The target is a bacterial nucleotidyltransferase domain-containing protein.

Target sequence: MARKTVLKYSNDPLVRKFREVYLPRIVAAFDPEEVWLFGSRVRGDAMVESDLDAIVVSEAFAGVAWPERMVCVARAADLKNAIEILCYTPEEFRGKREELGIVQAAVEEGRRVHSKRRKNT

Starting binder: QDDFLRRLLRRKQARRLLREAEAEVGVDPSATTVVRSLLKESDGVIPVADFVFVLSSFSPDPEAVAEAVRRNL

The two are predicted to dock like this:
């Protein structure tokens, strides 16, 4: 197998496609409070075939069963790429940030690419 | 036979059942990504019911998905 290239976040075509194509669709459909990217493509140790990891935080997921959330996001974005999306309400996200696990790790090492409350005003 | 829906799948089982469902029934590749998302958050174990729901959401024949999973489980 040919040598795998480690992708940098700033030059990652899948990150660019997420920000330019999928994120606007997700924002239009779910009006999320926050969206984060995390994992190897943010750390800078991804291979070309690595998934992109994302978190979408939205009140729209309240009362929606866990698997339905991810299906709905994948459909609304018309997802054509390997992007693993975890979907939380703001309340769930706040709680999970304080617990050891994937959300805490994502906030620690990830990048927030969308926020309704970024201005905090 | 809703008893099978209460069972749990590990990553290896989910990967196998997905391949079998793709071959026997037809499932859009988007299902793979959603299944991986479920496995990522749940520490590598997911309910059969969630797995069937996802595959059914990405298949032209949802009832055939449930039957294929039940048969091959």
């Amino acid at each position: 197998m040919a040598r795998k290239t480690v992708l940098k976040y700033s030059n990652d075509p899948l990150v660019r496609k997420f920000r330019e194509v999928y994120l606007p669709r997700i924002v239009a459909a779910f009006d999320p409070e926050e969206v984060w990217l995390f994992g190897s493509r943010v750390r800078g140790d991804a291979m070309v075939e690595s998934d992109l990891d994302a978190i979408v935080v939205s009140e729209a997921f309240a009362g929606v069963a866990w698997p339905e959330r991810m299906v709905c996001v994948a459909r609304a974005a018309d997802l054509k790429n390997a992007i693993e999306i975890l979907c939380y309400t703001p309340e769930e996200f706040r709680g999970k940030r304080e617990e050891l696990g994937i959300v805490q790790a994502a906030v620690e090492e990830g990048r927030r690419v969308h926020s309704k409350r970024r201005k905090n005003t | 036979q809703d008893d099978f829906l209460r069972r749990l799948l590990r990553r290896k089982q989910a990967r196998r059942l997905l391949r079998e469902a793709e071959a026997e029934v037809g499932v859009d590749p988007s299902a793979t990504t959603v299944v991986r998302s479920l496995l990522k958050e749940s520490d590598g174990v997911i309910p059969v019911a969630d797995f069937v729901f996802v595959l059914s959401s990405f298949s032209p024949d949802p009832e055939a998905v449930a039957e294929a999973v039940r048969r091959n489980l």

All structures and binding effects described here are predicted by computer rather than measured in a laboratory.

## Candidate 1

With the binder replacements S37N and F58M, is binding to the target tightened or loosened?

Result: Greatly loosened, by prediction. In the starting binder, S37 hydrogen-bonds to the backbone of target I85, and F58 rests against target V71. The candidate cannot be placed reliably, so contacts cannot explain the loss. The starting design stays.

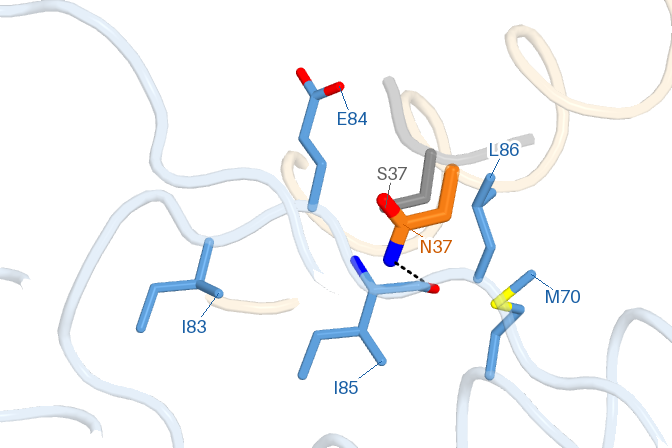
S37N near target M70, E84 and I85, with the old side chain gray, the new one orange and target residues blue. These views use one predicted model apiece and draw its polar contacts as dashes; the text follows the consensus of the predictions, so the two can differ.

## Candidate 2

What do L38R and F53N do to the strength of the complex?

Result: They sharply weaken the modelled complex, leaving no dependable binding position. Binder L38, on helix 3, normally covers target W66, P67 and M70, while F53, on helix 4, meets target P67, E68 and V71. Polar replacements probably suit this largely greasy patch poorly.

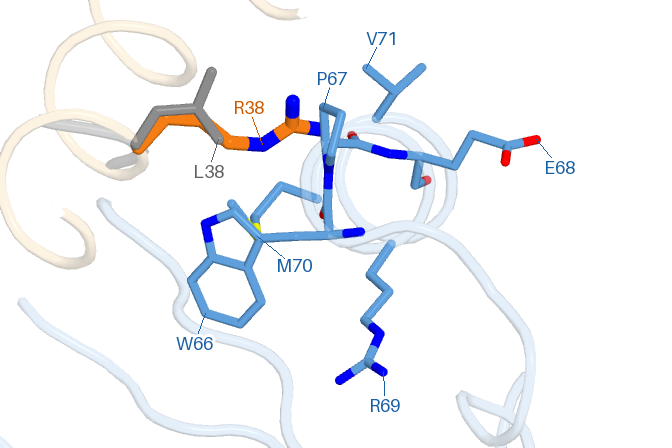
L38R overlaid on the earlier pose, near target W66, P67 and M70.

## Candidate 3

Should the variant with R36E, L38D and V54L bind worse than the best design so far?

Result: Yes, it is expected to bind far worse, and its placement is uncertain. Binder R36 originally forms a salt bridge with target D51, and V54 touches target V71. Glutamate at 36 may repel D51, while aspartate at 38 would bring charge to a hydrophobic surface.

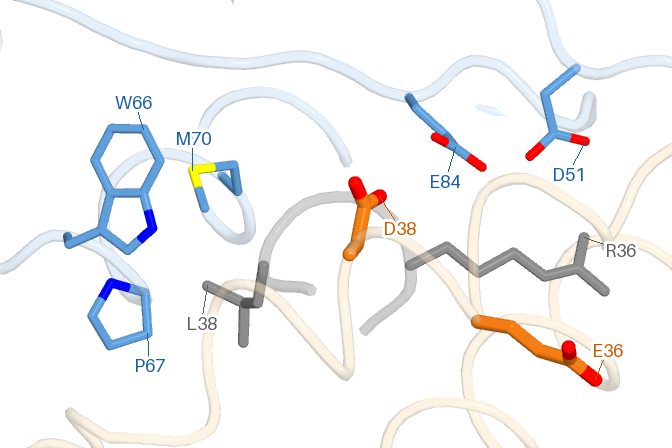
L38D and R36E overlaid on the earlier pose, near target D51, W66, M70 and E84.

## Candidate 4

Do S57D and F58L give the target a stronger partner?

Result: No, a much weaker one in the prediction. Binder D57 adds a salt bridge to target R75, and L58 still meets target V71. Elsewhere, however, binder S30, T33 and F53 lose their respective contacts with target L79, A82 and V71, which may outweigh the gain.

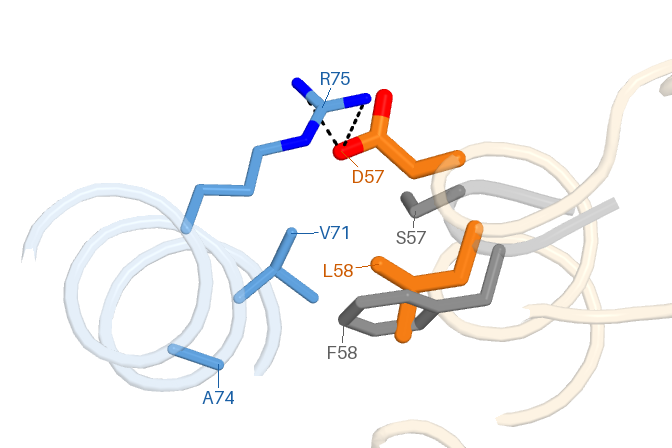
S57D and F58L beside target V71, A74 and R75.

## Candidate 5

Where does the variant with G26P and D28E land relative to the best design so far?

Result: Above it in predicted binding, so both replacements carry forward. Neither loop position previously holds a steady contact, but the longer E28 forms a salt bridge with target R75. Binder P26 makes no lasting contact and may stiffen the loop. Either could contribute.

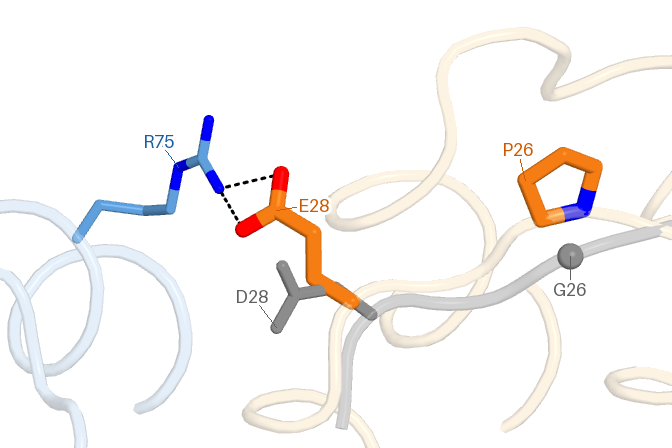
D28E and G26P with target R75.

## Candidate 6

For binding, is the variant with S37Q, L38I and D50G an upgrade or a downgrade?

Result: A large predicted downgrade, with no trustworthy placement. Glutamine may be too bulky where binder S37 approaches the backbone of target I85. Isoleucine reshapes a hydrophobic contact, and glycine removes the side chain that lies against target P67.

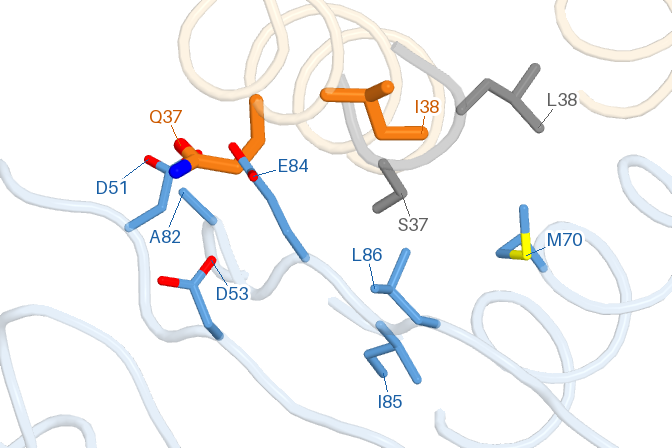
S37Q and L38I overlaid on the earlier pose, near target M70, E84 and I85.

## Candidate 7

With R36G and F58Q, is binding tightened or loosened?

Result: Much loosened, by the look of the model. Binder G36 cannot keep the salt bridge to target D51, and Q58 only grazes target V71 and R75, where phenylalanine sits snugly. The links from binder E28 to target R75 and from binder S30 to target L79 also vanish.

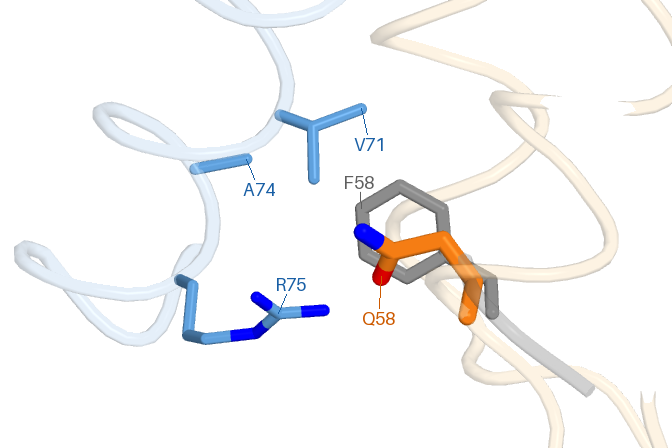
F58Q beside target V71, A74 and R75.

## Candidate 8

What do T33S, E41Q and S42G do to the strength of the complex?

Result: They strengthen it in the prediction, and all are kept. Binder Q41 trades glutamate's salt bridge to target K96 and hydrogen bond to Y88 for a bond to the target's C87 backbone and packing against M70 and Y88. A neutral amide may suit these largely nonpolar surroundings better.

Binder S33 touches target A82 through E84 more lightly than threonine, and G42 brushes target W66. The individual contributions cannot be separated.

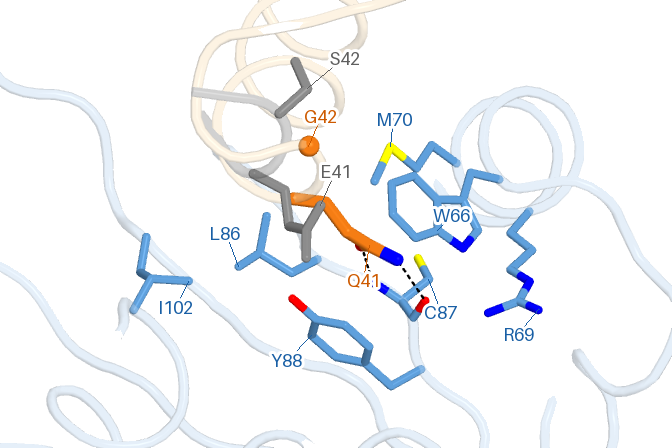
E41Q and S42G near target W66, M70, C87 and Y88.

## Candidate 9

Should the variant with K40E, Q41H and D50N bind worse than the best design so far?

Result: Yes, far worse, as computed. Binder K40 pairs with target D53 and E84, whereas E40 loses both salt bridges and probably repels these acids. Binder H41 retains only target W66 as a partner, now with a hydrogen bond, while N50 still meets target P67.

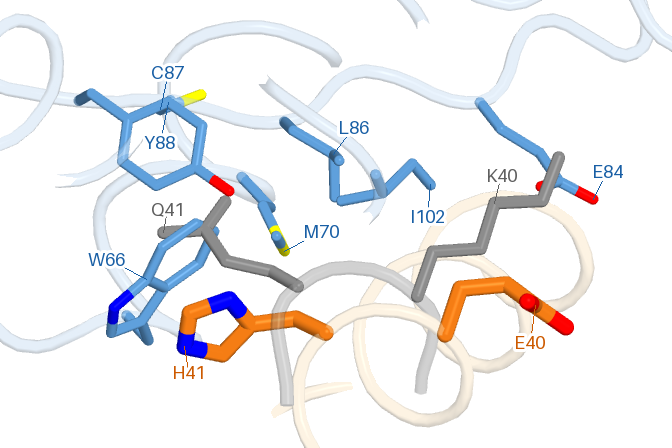
Q41H and K40E near target W66, E84 and C87.

## Candidate 10

Do K40N and Q41M give the target a stronger partner?

Result: No, a weaker one is predicted. Binder N40 exchanges the salt bridges for a hydrogen bond to target E84. Binder M41 preserves glutamine's packing but loses its bond to the target's C87 backbone. Either change in polar contacts could be responsible.

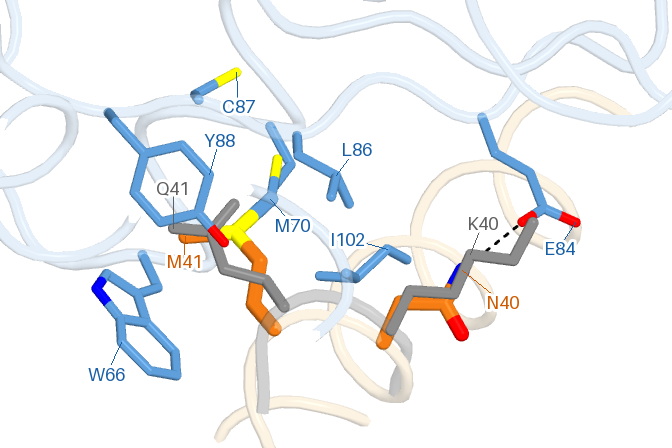
Q41M and K40N near target W66, E84, C87 and I102.

## Candidate 11

Where does the variant with S30V and S37A land relative to the best design so far?

Result: Above it in modelled binding, and both replacements stay. Binder V30 settles against target L79, which serine only skims. Binder A37 gives up the backbone hydrogen bond to target I85 but nestles against M70, E84 and I85. Together they seem to improve the nonpolar fit.

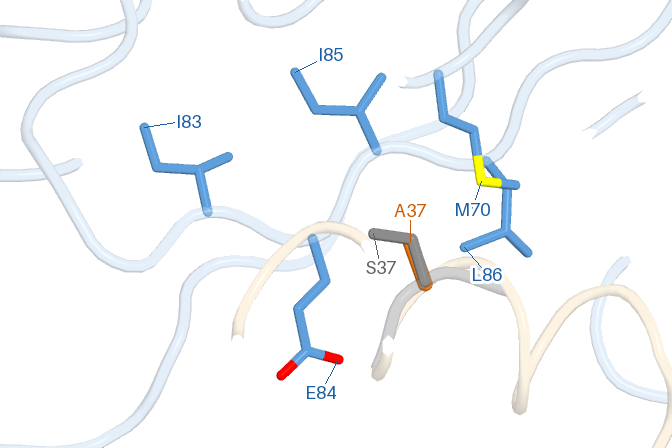
S37A beside target M70, E84 and I85.

## Candidate 12

Is the variant with S33P and K40L an upgrade or a downgrade?

Result: Neither; it is a predicted sideways move and is not kept. Binder P33 sits against target A82 more firmly than serine. Binder L40 loses the salt bridges but lies along target E84 and L86. Packing at either position may make up for the missing charge.

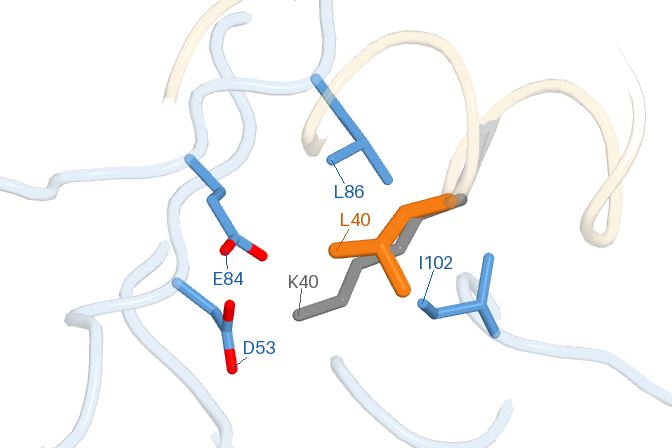
K40L near target D53, E84, L86 and I102.

## Candidate 13

With D50L and F58M, is binding tightened or loosened?

Result: Greatly loosened, the calculation suggests. Binder L50 keeps the contact with target P67, but M58 loses target R75. Binder F53 also leaves target V71, and binder K40 leaves target L86. Poorer packing may outweigh a regained salt bridge between binder E28 and target R75.

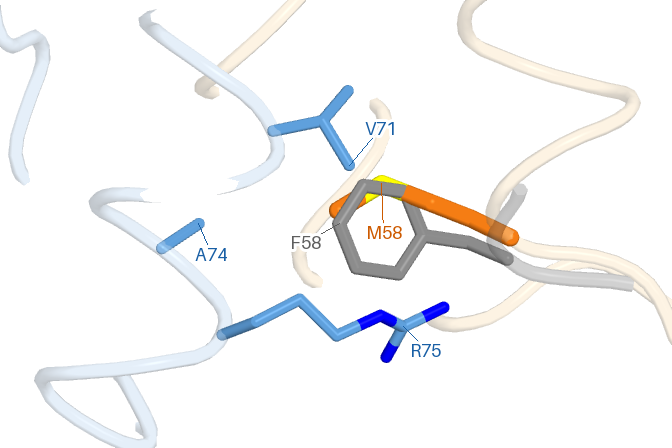
F58M beside target V71, A74 and R75.

## Candidate 14

What do S33A and K40S do to the strength of the complex?

Result: They are predicted to weaken it severely, and no reliable arrangement emerges. Serine at binder position 40 offers neither lysine's charge nor leucine's nonpolar reach toward target E84 and L86. That is a plausible cause, though S33A may share the blame.

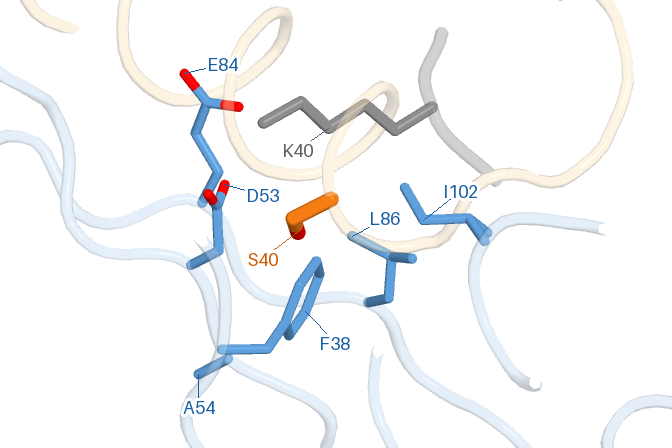
K40S overlaid on the earlier pose, near target D53, E84 and L86.

## Candidate 15

Should the variant with S33G, A37Q and F58Y bind worse than the best design so far?

Result: Yes, much worse, by prediction. Binder Q37 keeps alanine's neighbours, G33 only grazes target E84, and Y58 loses target R75. Binder V30 also parts from target L79. Extra bulk at 37 might shift the helix, though this is not tested alone.

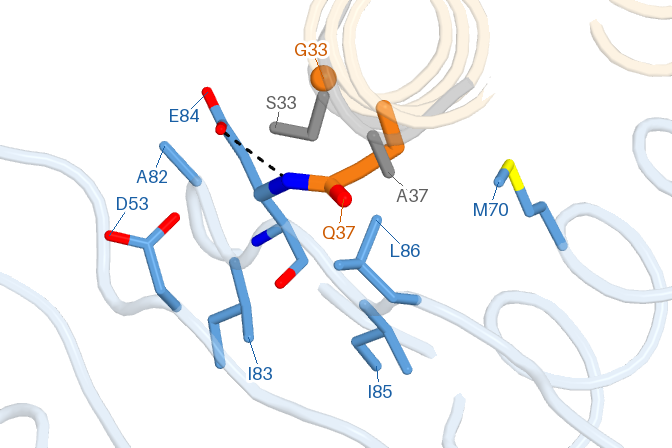
A37Q and S33G near target M70, A82, E84 and I85.

## Candidate 16

Do D2L and R36K give the target a stronger partner?

Result: No, an equivalent one in the model, so neither is adopted. Binder position 2 has no steady target contact either way. Binder K36 reproduces arginine's salt bridge to target D51 and its contact with E84, suggesting that either positive side chain serves.

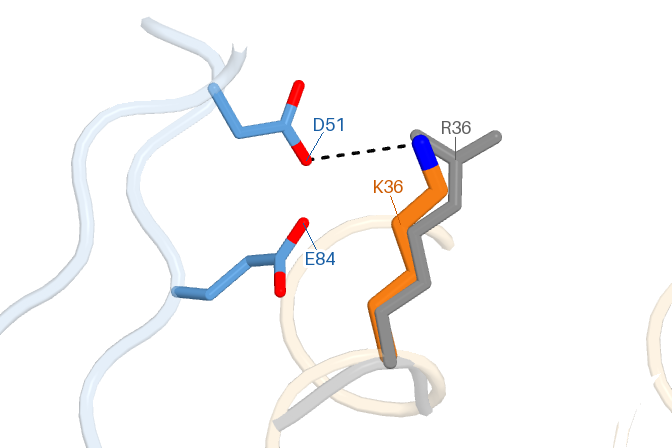
R36K beside target D51 and E84.

## Candidate 17

Where does the variant with Q41D, D50F and F53N land relative to the best design so far?

Result: Far below it in predicted binding. Binder D41 gains polar links to target Y88 and K96 but loses M70 and the C87 backbone. Binder F50 still meets target P67, while N53 keeps just a faint touch on target V71. Lost hydrophobic coverage probably contributes.

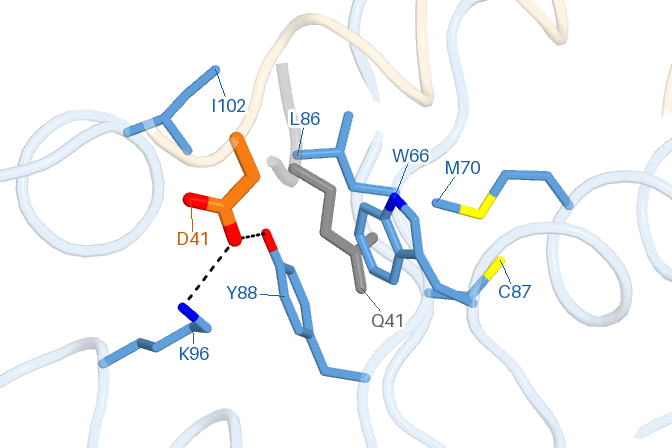
Q41D near target W66, C87, Y88 and K96.

## Candidate 18

Is the variant with V30Q, L38V and F58M an upgrade or a downgrade?

Result: A predicted downgrade. Binder Q30 only brushes target L79, the shorter V38 no longer reaches target W66, and M58 sits loosely by target V71 and R75. New contacts from binder V54 to target P67 and V71 apparently do not compensate.

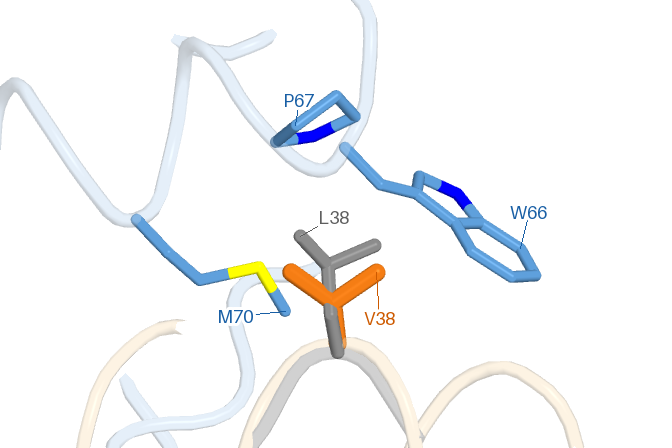
L38V beside target W66, P67 and M70.

## What the predictions favor

The best design overall is candidate 11: QDDFLRRLLRRKQARRLLREAEAEVPVEPVATSVVRALLKQGDGVIPVADFVFVLSSFSPDPEAVAEAVRRNL

It carries G26P, D28E, S30V, T33S, S37A, E41Q and S42G, and is predicted to bind far better than the start, with a confidently modelled interface.

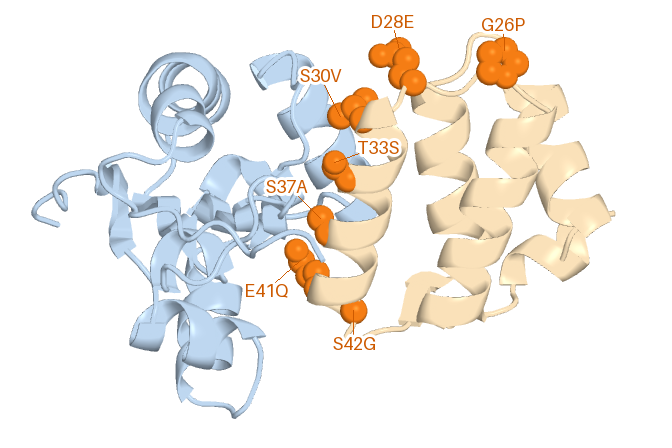
The final complex, with the target pale blue, the binder pale orange and side chains that differ from the start as orange spheres.

Binder helices 3 and 4 carry the interface. Because the replacements come in groups, the preferences at each position are inferences.

On helix 3, the predictions favor valine at 30 against target L79, a positive residue at 36 for target D51, small alanine at 37 beside target I85, and leucine at 38 over target W66, P67 and M70. Lysine at 40 complements target D53 and E84, though leucine is tolerated alongside S33P. Glutamine at 41 combines packing with a hydrogen bond to the target's C87 backbone. On helix 4, they favor keeping aspartate at 50 and phenylalanines at 53 and 58, along target P67, V71 and R75.

The predictions argue against acids at binder positions 36 and 40, short polar residues at 40, larger side chains at 37, and giving up L38, F53 or F58. At 38 and 58, even similar hydrophobic replacements appear only in candidates predicted to bind worse.